The binder covers a largely helical surface of a DUF3969 family protein from Enterobacterales, where acidic side chains flank a small hydrophobic patch. All the structures and binding effects we discuss come from computation, with no measurement behind them.

Our target: MKNDMSVIVSMLCKKTPKVMNLIQESLDIFIALRCSSVEEIMNDKTLLDDLNRYVNETLYDEMDLEYGSVIIKIVSNK

Our starting antibody Fv: VH: QVQLQESGPGLVKPSQTLSLTCSFSGFSVSARRLSAGWIRQPSGKGLEWLAHIKRGDEKYYNPSLKSRLTISKDTSKNQVSLKITSVTAADTAVYFCAHLRSVTNIFDYWGQGTLVTVSS VL: DIQMTQSTSSLSASVGDRVTITCRASQSIGKYLNWYQQKPGKAVKLLIYYAILLRSGVPSRFSGSGSGTDYTLTISSLQQEDFATYFCQQFYSSAFTFGQGTKLEIK

The two are predicted to dock like this:
């Protein structure tokens, strides 16, 4: 069941280790606070929208990247 | 590579104003995005948060000390400063500055601290 | 203010031991809690953020758990370099507070 899902990151910005680390960190925090798993986000559009807002706010604050520079999608790997 | 360095007077007389400066290096973000806080530790005691400043120049103070504290940021020098007015012996402590992640509220990098002693 | 209590001020342990350090908040703080490590003469290090998340570069023997008012830092197999003082810190409110610390000493 682990690795049955992929997090797809669509980026309009340069893919750097720092940006990727911030995205992963933001995802981890969001899961810790708002849900119990990545699967729950896949099944709830409101949670996915909230995750995307959170990630983009973090990237704006830490990297000066415009809102919408990153889009997170979660898909099944079946 | 990320470094924070506290600078302070070492010794301050009672009733004077204590001024501390934190210098930042190794950060790749602009100085205006710099967020930081000040934490102190009296000898043999725990950590006490004093104040922090966020990237929009938004300032937060420990309520029990608020009237005596001023935090500020000098973006031209990559520095964050703290002033504590009317000091007493209770203000004797090691003073730390720490980088604050503005959205997540995490102190991810700390300086080594500087000792300030309040004595006549 | 939200008070943070670390009931054990000093804890003796040996290399290889499993060590548990506890922290209690005076109200529910919703995992808005960090753990820090302090050694004399060194910068304080963030270990665990948001109660359960391990900071990159921190050894996997460290873990965090808890929710509501009760939080735990665990070291699964104590190493020589782990002897230090450990602090919890809440950031649920804008007035951050720390526990008083737990000093981990050689038995």
């Amino acid at each position: 069941m682990k690795n049955d899902m992929s997090v797809i990151v669509s980026m309009l910005c340069k893919k750097t280790p720092k940006v990727m680390n911030l995205i992963q960190e933001s995802l981890d925090i969001f899961i810790a606070l708002r849900c119990s798993s990545v699967e729950e986000i896949m099944n709830d559009k409101t949670l996915l929208d909230d995750l995307n807002r959170y990630v983009n706010e973090t990237l704006y604050d830490e990297m000066d990247l415009e809102y919408g520079s990153v889009i997170i999608k979660i898909v099944s790997n079946k | 590579q990320v470094q924070l360095q506290e600078s302070g007077p070492g010794l301050v007389k009672p009733s004077q104003t204590l001024s501390l400066t934190c210098s930042f290096s190794g950060f790749s973000v602009s100085a205006r995005r710099l967020s930081a806080g000040w934490i102190r530790q009296p000898s043999g005691k725990g950590l006490e948060w004093l104040a922090h400043i966020k990237r929009g120049d938004e300032k937060y103070y420990n309520p029990s000390l608020k009237s005596r504290l001023t935090i500020s940021k000098d973006t031209s020098k990559n520095q964050v400063s703290l002033k504590i007015t009317s000091v007493t012996a209770a203000d004797t402590a090691v003073y730390f500055c720490a980088h604050l992640r503005s959205v997540t509220n995490i102190f991810d990098y700390w300086g080594q601290g500087t000792l300030v002693t309040v004595s006549s | 203010d939200i008070q943070m209590t670390q009931s054990t001020s000093s804890l003796s342990a040996s290399v290889g031991d499993r060590v548990t350090i506890t922290c209690r908040a005076s109200q529910s703080i919703g995992k808005y809690l960090n753990w820090y490590q302090q050694k004399p003469g060194k910068a304080v290090k963030l270990l665990i953020y948001y109660a359960i998340l391990l900071r990159s570069g921190v050894p996997s023997r460290f873990s965090g758990s808890g929710s509501g008012t009760d939080y735990t830092l665990t070291i699964s197999s104590l190493q020589q370099e782990d002897f230090a003082t450990y602090f919890c810190q809440q950031f649920y409110s804008s007035a951050f507070t720390f526990g008083q610390g737990t000093k981990l000493e050689i038995k």

Numbering is sequential along each chain. Binder residues carry VH or VL, and all others belong to the target. Each candidate is built on the best design so far, the reference.

## Two arginines and a tyrosine

If VH R33->H, VH R55->L and VL Y50->M were made, would you expect a stronger or weaker binder? Far weaker, by prediction.

In the reference, VH R33 and VH R55 form salt bridges with D64 and D61 respectively, while VL Y50 rests on I29 and L33. Losing positive charge beside those acids is a plausible cause, but the candidate has no reliable bound structure to check.

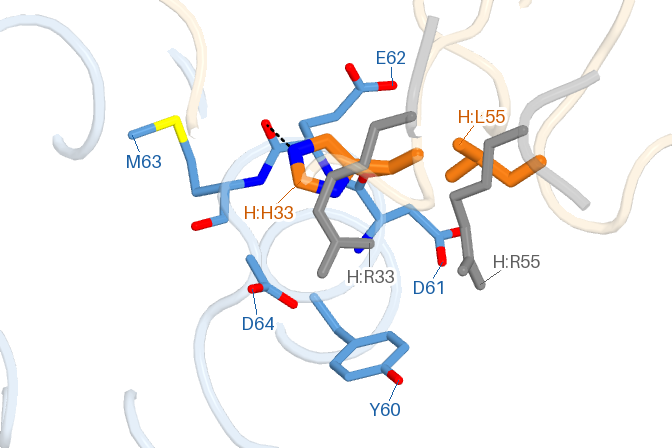
VH R33->H and VH R55->L near Y60, D61 and D64, with old side chains gray, new ones orange and target residues blue. Here and below, any dashes link polar atoms that lie close in one sampled model; the description keeps to bonds found in a majority of the models.

## A lysine and a glutamate

Compare the VH R32->K, VH V103->E candidate with the reference: which is predicted to bind more tightly? The reference is.

There, VH R32 pairs with D64 and VH V103 lies against D61. The candidate's placement is uncertain, though we might suspect repulsion between the new glutamate and D61.

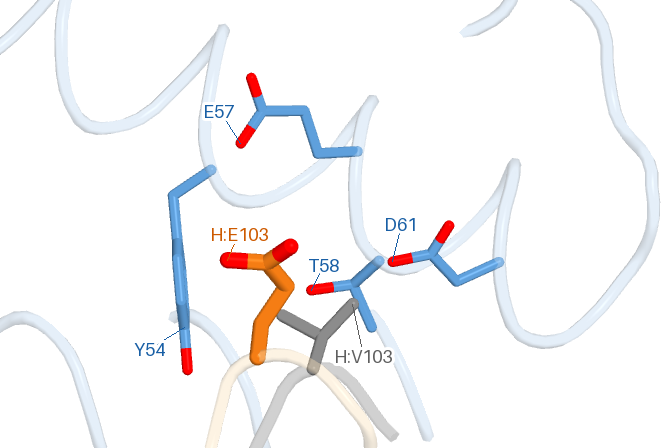
VH V103->E beside Y54, E57, T58 and D61.

## CDR-H1 and CDR-L2

What do VH S28->Q, VL Y50->L and VL L53->Y do to predicted affinity? They lower it sharply.

Beforehand, VH S28 hydrogen-bonds to K18, and the two VL residues together cover D28, I29, A32 and L33. Reshaping that cover may spoil the fit, but no dependable pose emerges to show how.

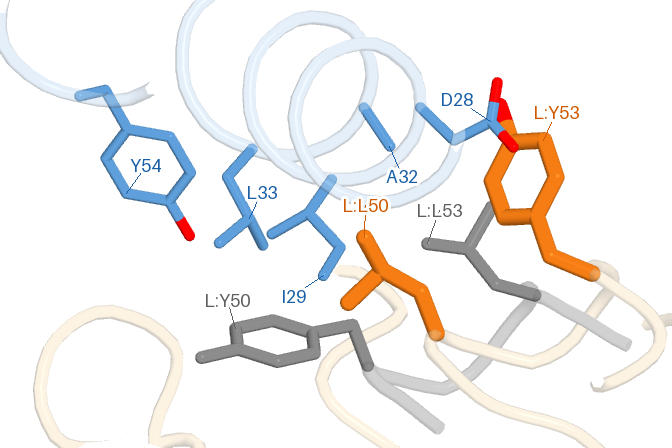
VL Y50->L and VL L53->Y with D28, I29, A32 and L33.

## Two rings and a threonine

Does the candidate with VH S28->W, VH V29->T and VH T104->H enhance modelled binding? Yes, it does, and it becomes the reference.

VH W28 trades the K18 hydrogen bond for packing against K18 and M63, and VH T29 settles on E62, which valine only grazes. VH H104 keeps threonine's I29 contact, reaches T58 and hydrogen-bonds to S26, as suits a polar ring in mixed surroundings. Nearby, VH S102 gains hydrogen bonds to D61 and E62.

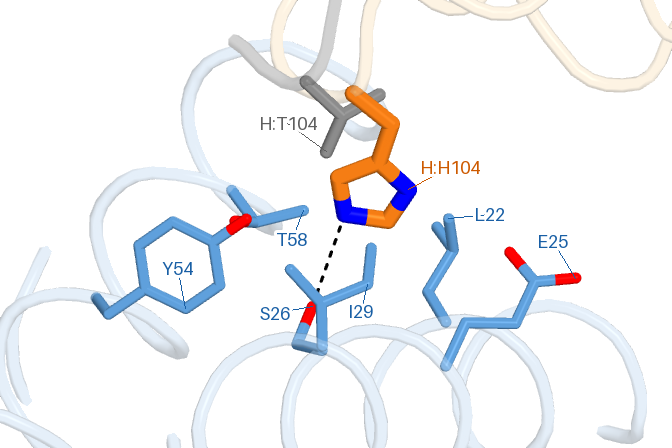
VH T104->H among S26, I29, Y54 and T58.

## The first loop of each chain

May I ask whether VH W28->D with VL Y32->W is bad news for predicted binding? Yes, it's bad news.

Aspartate scarcely reaches K18 and M63, where tryptophan packs, and it brings negative charge near E62. Either ring at VL 32 touches L33, so suspicion falls mainly on the aspartate.

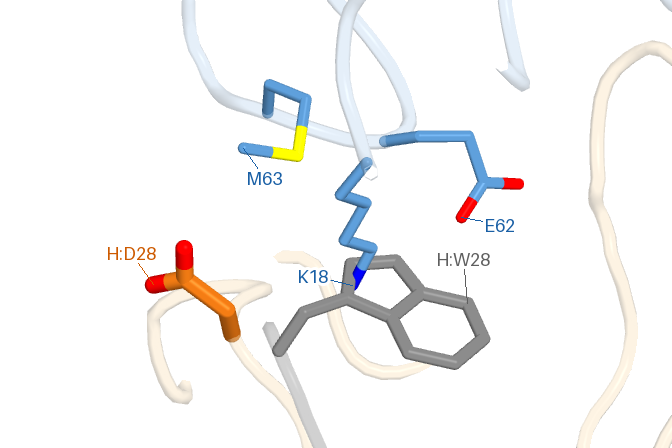
VH W28->D near K18, E62 and M63.

## The third loop of each chain

With VH S102->E and VL A95->P, would you call the result stronger or weaker? Much weaker, as computed.

VH S102 hydrogen-bonds to D61 and, through its backbone, E62, while VL A95 has no lasting target contact. Glutamate could repel those acids and proline could distort its loop, but the candidate cannot be placed with confidence.

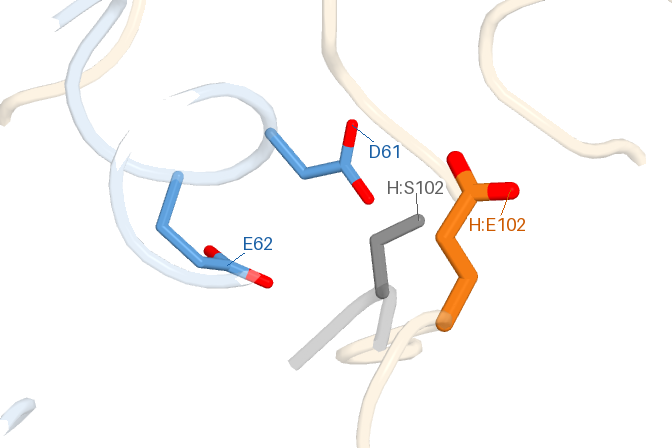
VH S102->E beside D61 and E62.

## Lysine, alanine and arginine

Which is expected to bind more tightly, the reference or a candidate carrying VH R33->K, VH V103->A and VL G30->R? The reference.

Lysine preserves the D64 salt bridge, and VL R30, like glycine, only brushes L33. Alanine exchanges valine's Y54 and D61 contacts for T58 and E62, and VH S102 loses its bond to D61. The smaller side chain may seat the loop less well.

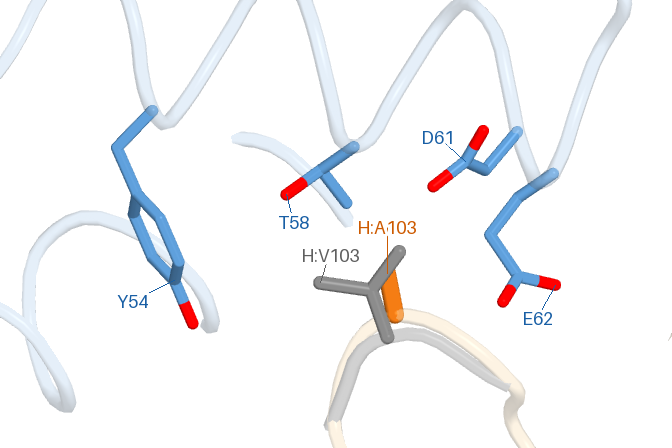
VH V103->A with Y54, T58, D61 and E62.

## Within CDR-H3

What do VH R101->K and VH H104->T do to computed affinity? They lower it.

Lysine retains arginine's salt bridge to E25. Threonine still touches I29 but gives up S26 and T58, which suggests that histidine's reach matters, although the lysine could share the cost.

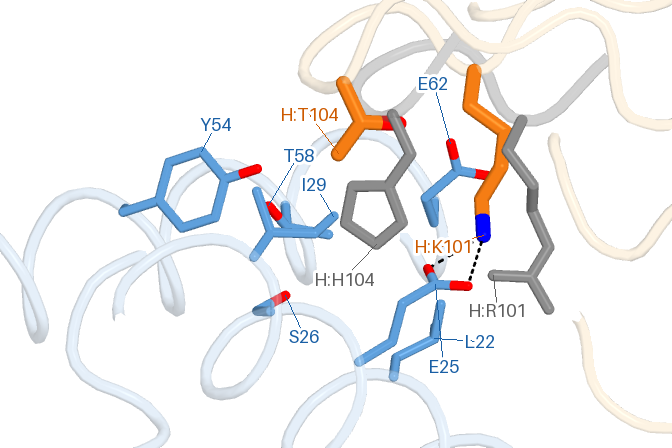
VH H104->T and VH R101->K near E25, S26, I29 and T58.

## One leucine in, one out

Do VH V103->L and VL L53->N enhance predicted binding? Yes, and both carry forward into the new reference.

Where valine leans on Y54 and D61, VH L103 lies against E57 and T58 and bonds to Y54 through its backbone. VL N53 keeps D28 but releases I29 and A32. Elsewhere, VH T29 gains a hydrogen bond to the D61 backbone and VH R33 to Y60, while VH S102 loses its bonds. The benefit may come from this wider resettling.

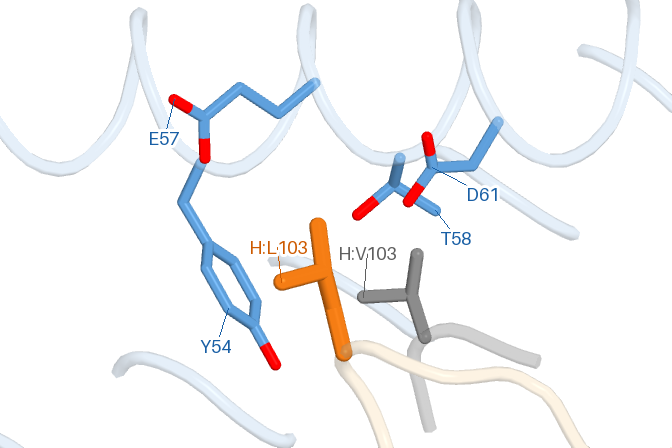
VH V103->L beside Y54, E57, T58 and D61.

## Exchanging aromatics

Is VH W28->Y with VL F96->W bad news for modelled binding? No, it's good news, and this candidate becomes the reference.

Tyrosine keeps the M63 contact and lets go of K18. Neither ring at VL 96 steadily touches the target, though VL K31 now meets A32. These contacts do not clearly explain the gain.

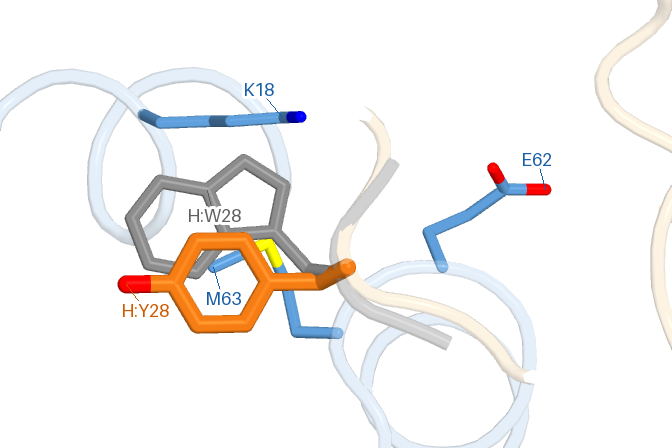
VH W28->Y near K18, E62 and M63.

## Serine, valine and glutamine

Suppose we make VH Y28->S, VH T29->V and VH H104->Q: stronger or weaker? Weaker, the prediction says.

Serine still touches M63, but valine, despite packing more widely, lacks the hydroxyl to bond with the D61 backbone. Glutamine holds S26 and I29 and bonds to Y54, yet loses T58. It may fill this site less snugly than a ring.

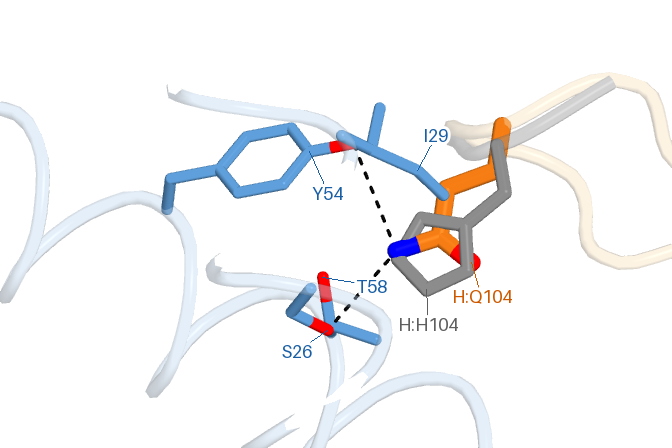
VH H104->Q among S26, I29, Y54 and T58.

## A loop and the framework

Set the VH L103->Q, VL Y49->H candidate against the reference: which has the tighter computed binding? The reference, by a wide margin.

Glutamine keeps leucine's contacts and even adds a hydrogen bond to D61. Histidine stays on E25 and I29 but loses tyrosine's packing and hydrogen bond with D28, while VL K31 and VL Y50 leave A32. This hints at a loosened VL side, without clearing the glutamine.

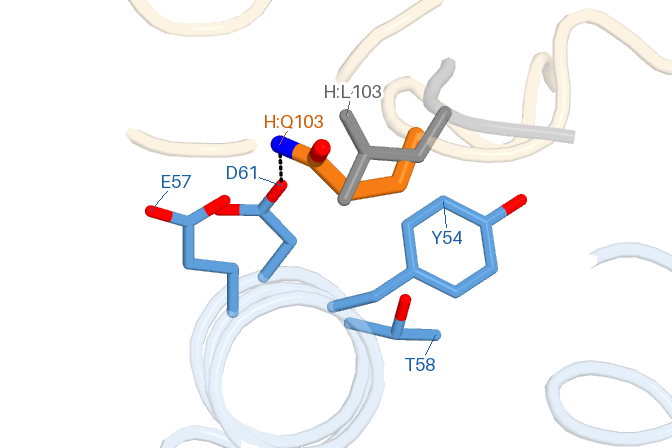
VH L103->Q with Y54, E57, T58 and D61.

## The arginine pair

What happens to predicted affinity with VH R33->P and VH R55->K? It falls.

Proline forfeits arginine's hydrogen bonds to Y60 and its salt bridge to D64. Lysine stays against D61, but a backbone hydrogen bond replaces the salt bridge. Both changes remove charge pairing, a likely reason for the drop.

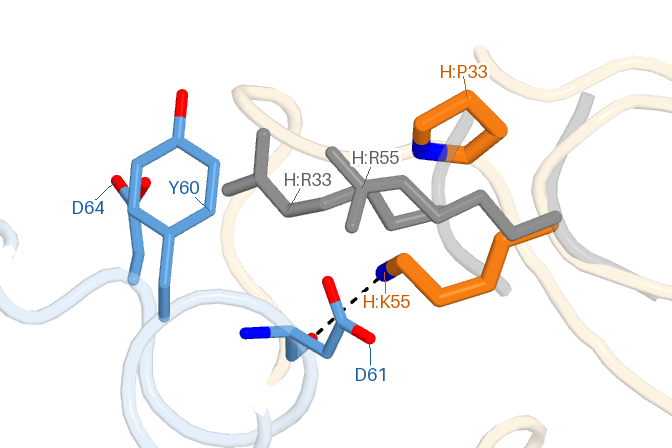
VH R33->P and VH R55->K beside Y60, D61 and D64.

## Two shorter side chains

Does combining VH R33->V with VH H104->S enhance modelled binding? No, it reduces it greatly.

Valine touches D64 without pairing with its charge, and the Y60 bonds vanish. Serine only skims I29 and Y54, losing histidine's bonds to S26 and T58. VH R32 and VH R55 pick up salt bridges to D64, apparently too little compensation.

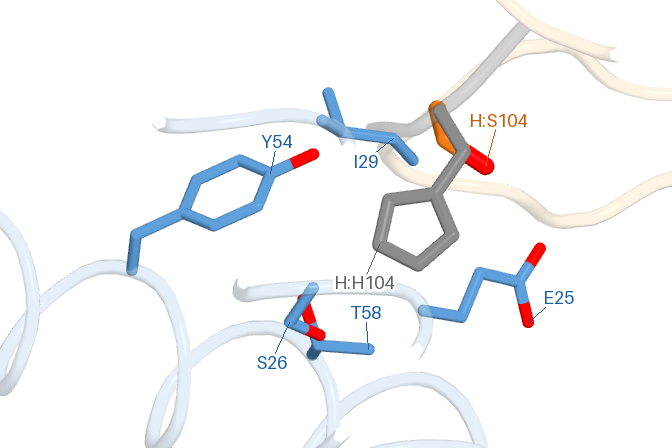
VH H104->S near S26, I29, Y54 and T58.

## Two valines and a lysine

Would you say VH T29->V, VH R101->K and VH L103->V are bad news for predicted binding? Yes, very bad news.

Lysine reproduces arginine's contacts with L22, E25 and E62. However, VH V29 loses the D61 backbone bond and E62 packing, and VH V103 packs broadly but lacks the backbone bond to Y54. Those hydrogen bonds may matter more than the added packing.

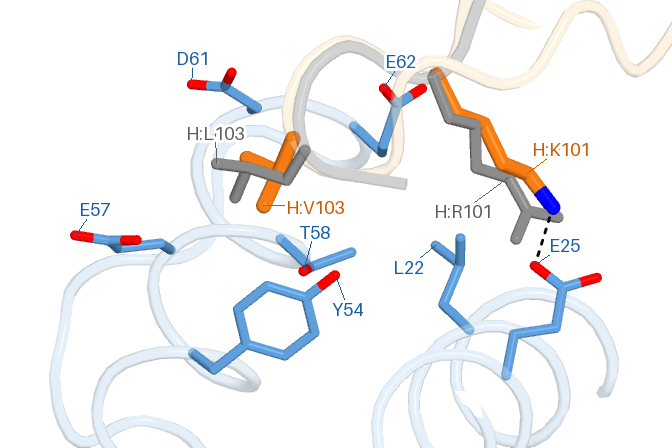
VH L103->V and VH R101->K with E25, Y54, D61 and E62.

## What the target asks of a binder

The best design is the candidate that adds VH W28->Y and VL F96->W, and it is predicted to bind far better than the start. Altogether it carries VH S28->Y, VH V29->T, VH V103->L, VH T104->H, VL L53->N and VL F96->W.

Its sequence: VH: QVQLQESGPGLVKPSQTLSLTCSFSGFYTSARRLSAGWIRQPSGKGLEWLAHIKRGDEKYYNPSLKSRLTISKDTSKNQVSLKITSVTAADTAVYFCAHLRSLHNIFDYWGQGTLVTVSS VL: DIQMTQSTSSLSASVGDRVTITCRASQSIGKYLNWYQQKPGKAVKLLIYYAINLRSGVPSRFSGSGSGTDYTLTISSLQQEDFATYFCQQFYSSAWTFGQGTKLEIK

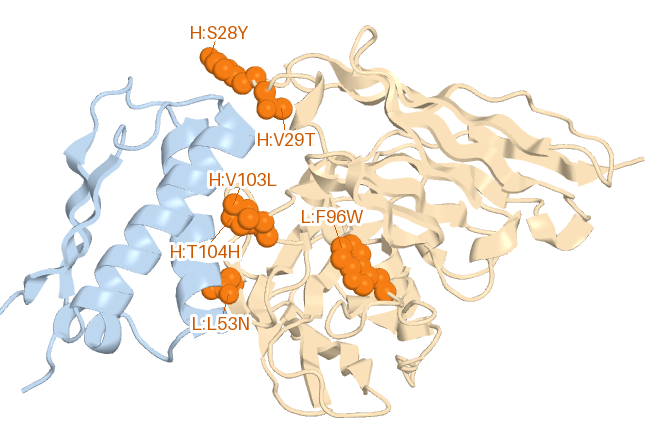
The whole final complex, target pale blue and binder pale orange, with side chains that differ from the start as orange spheres.

Because every substitution arrives with others, preferences at single positions remain inferences. The predictions favor arginines facing the acids: VH R33 at D64, VH R55 at D61 and VH R101 at E25. Between the helices they favor a polar ring, VH H104, bonding to S26 and T58, next to VH L103 with its backbone bond to Y54. In CDR-H1 they favor an aromatic at VH 28 against M63 and threonine at VH 29 for the D61 backbone.

Across the hydrophobic patch of I29, A32 and L33, they favor keeping tyrosines at VL 32, VL 49 and VL 50, with VL Y49 also bonding to D28. They disfavor acidic side chains at VH 28, VH 102 and VH 103, shortening VH R33 or VH H104, and giving up well-placed hydrogen bonds merely for wider contact.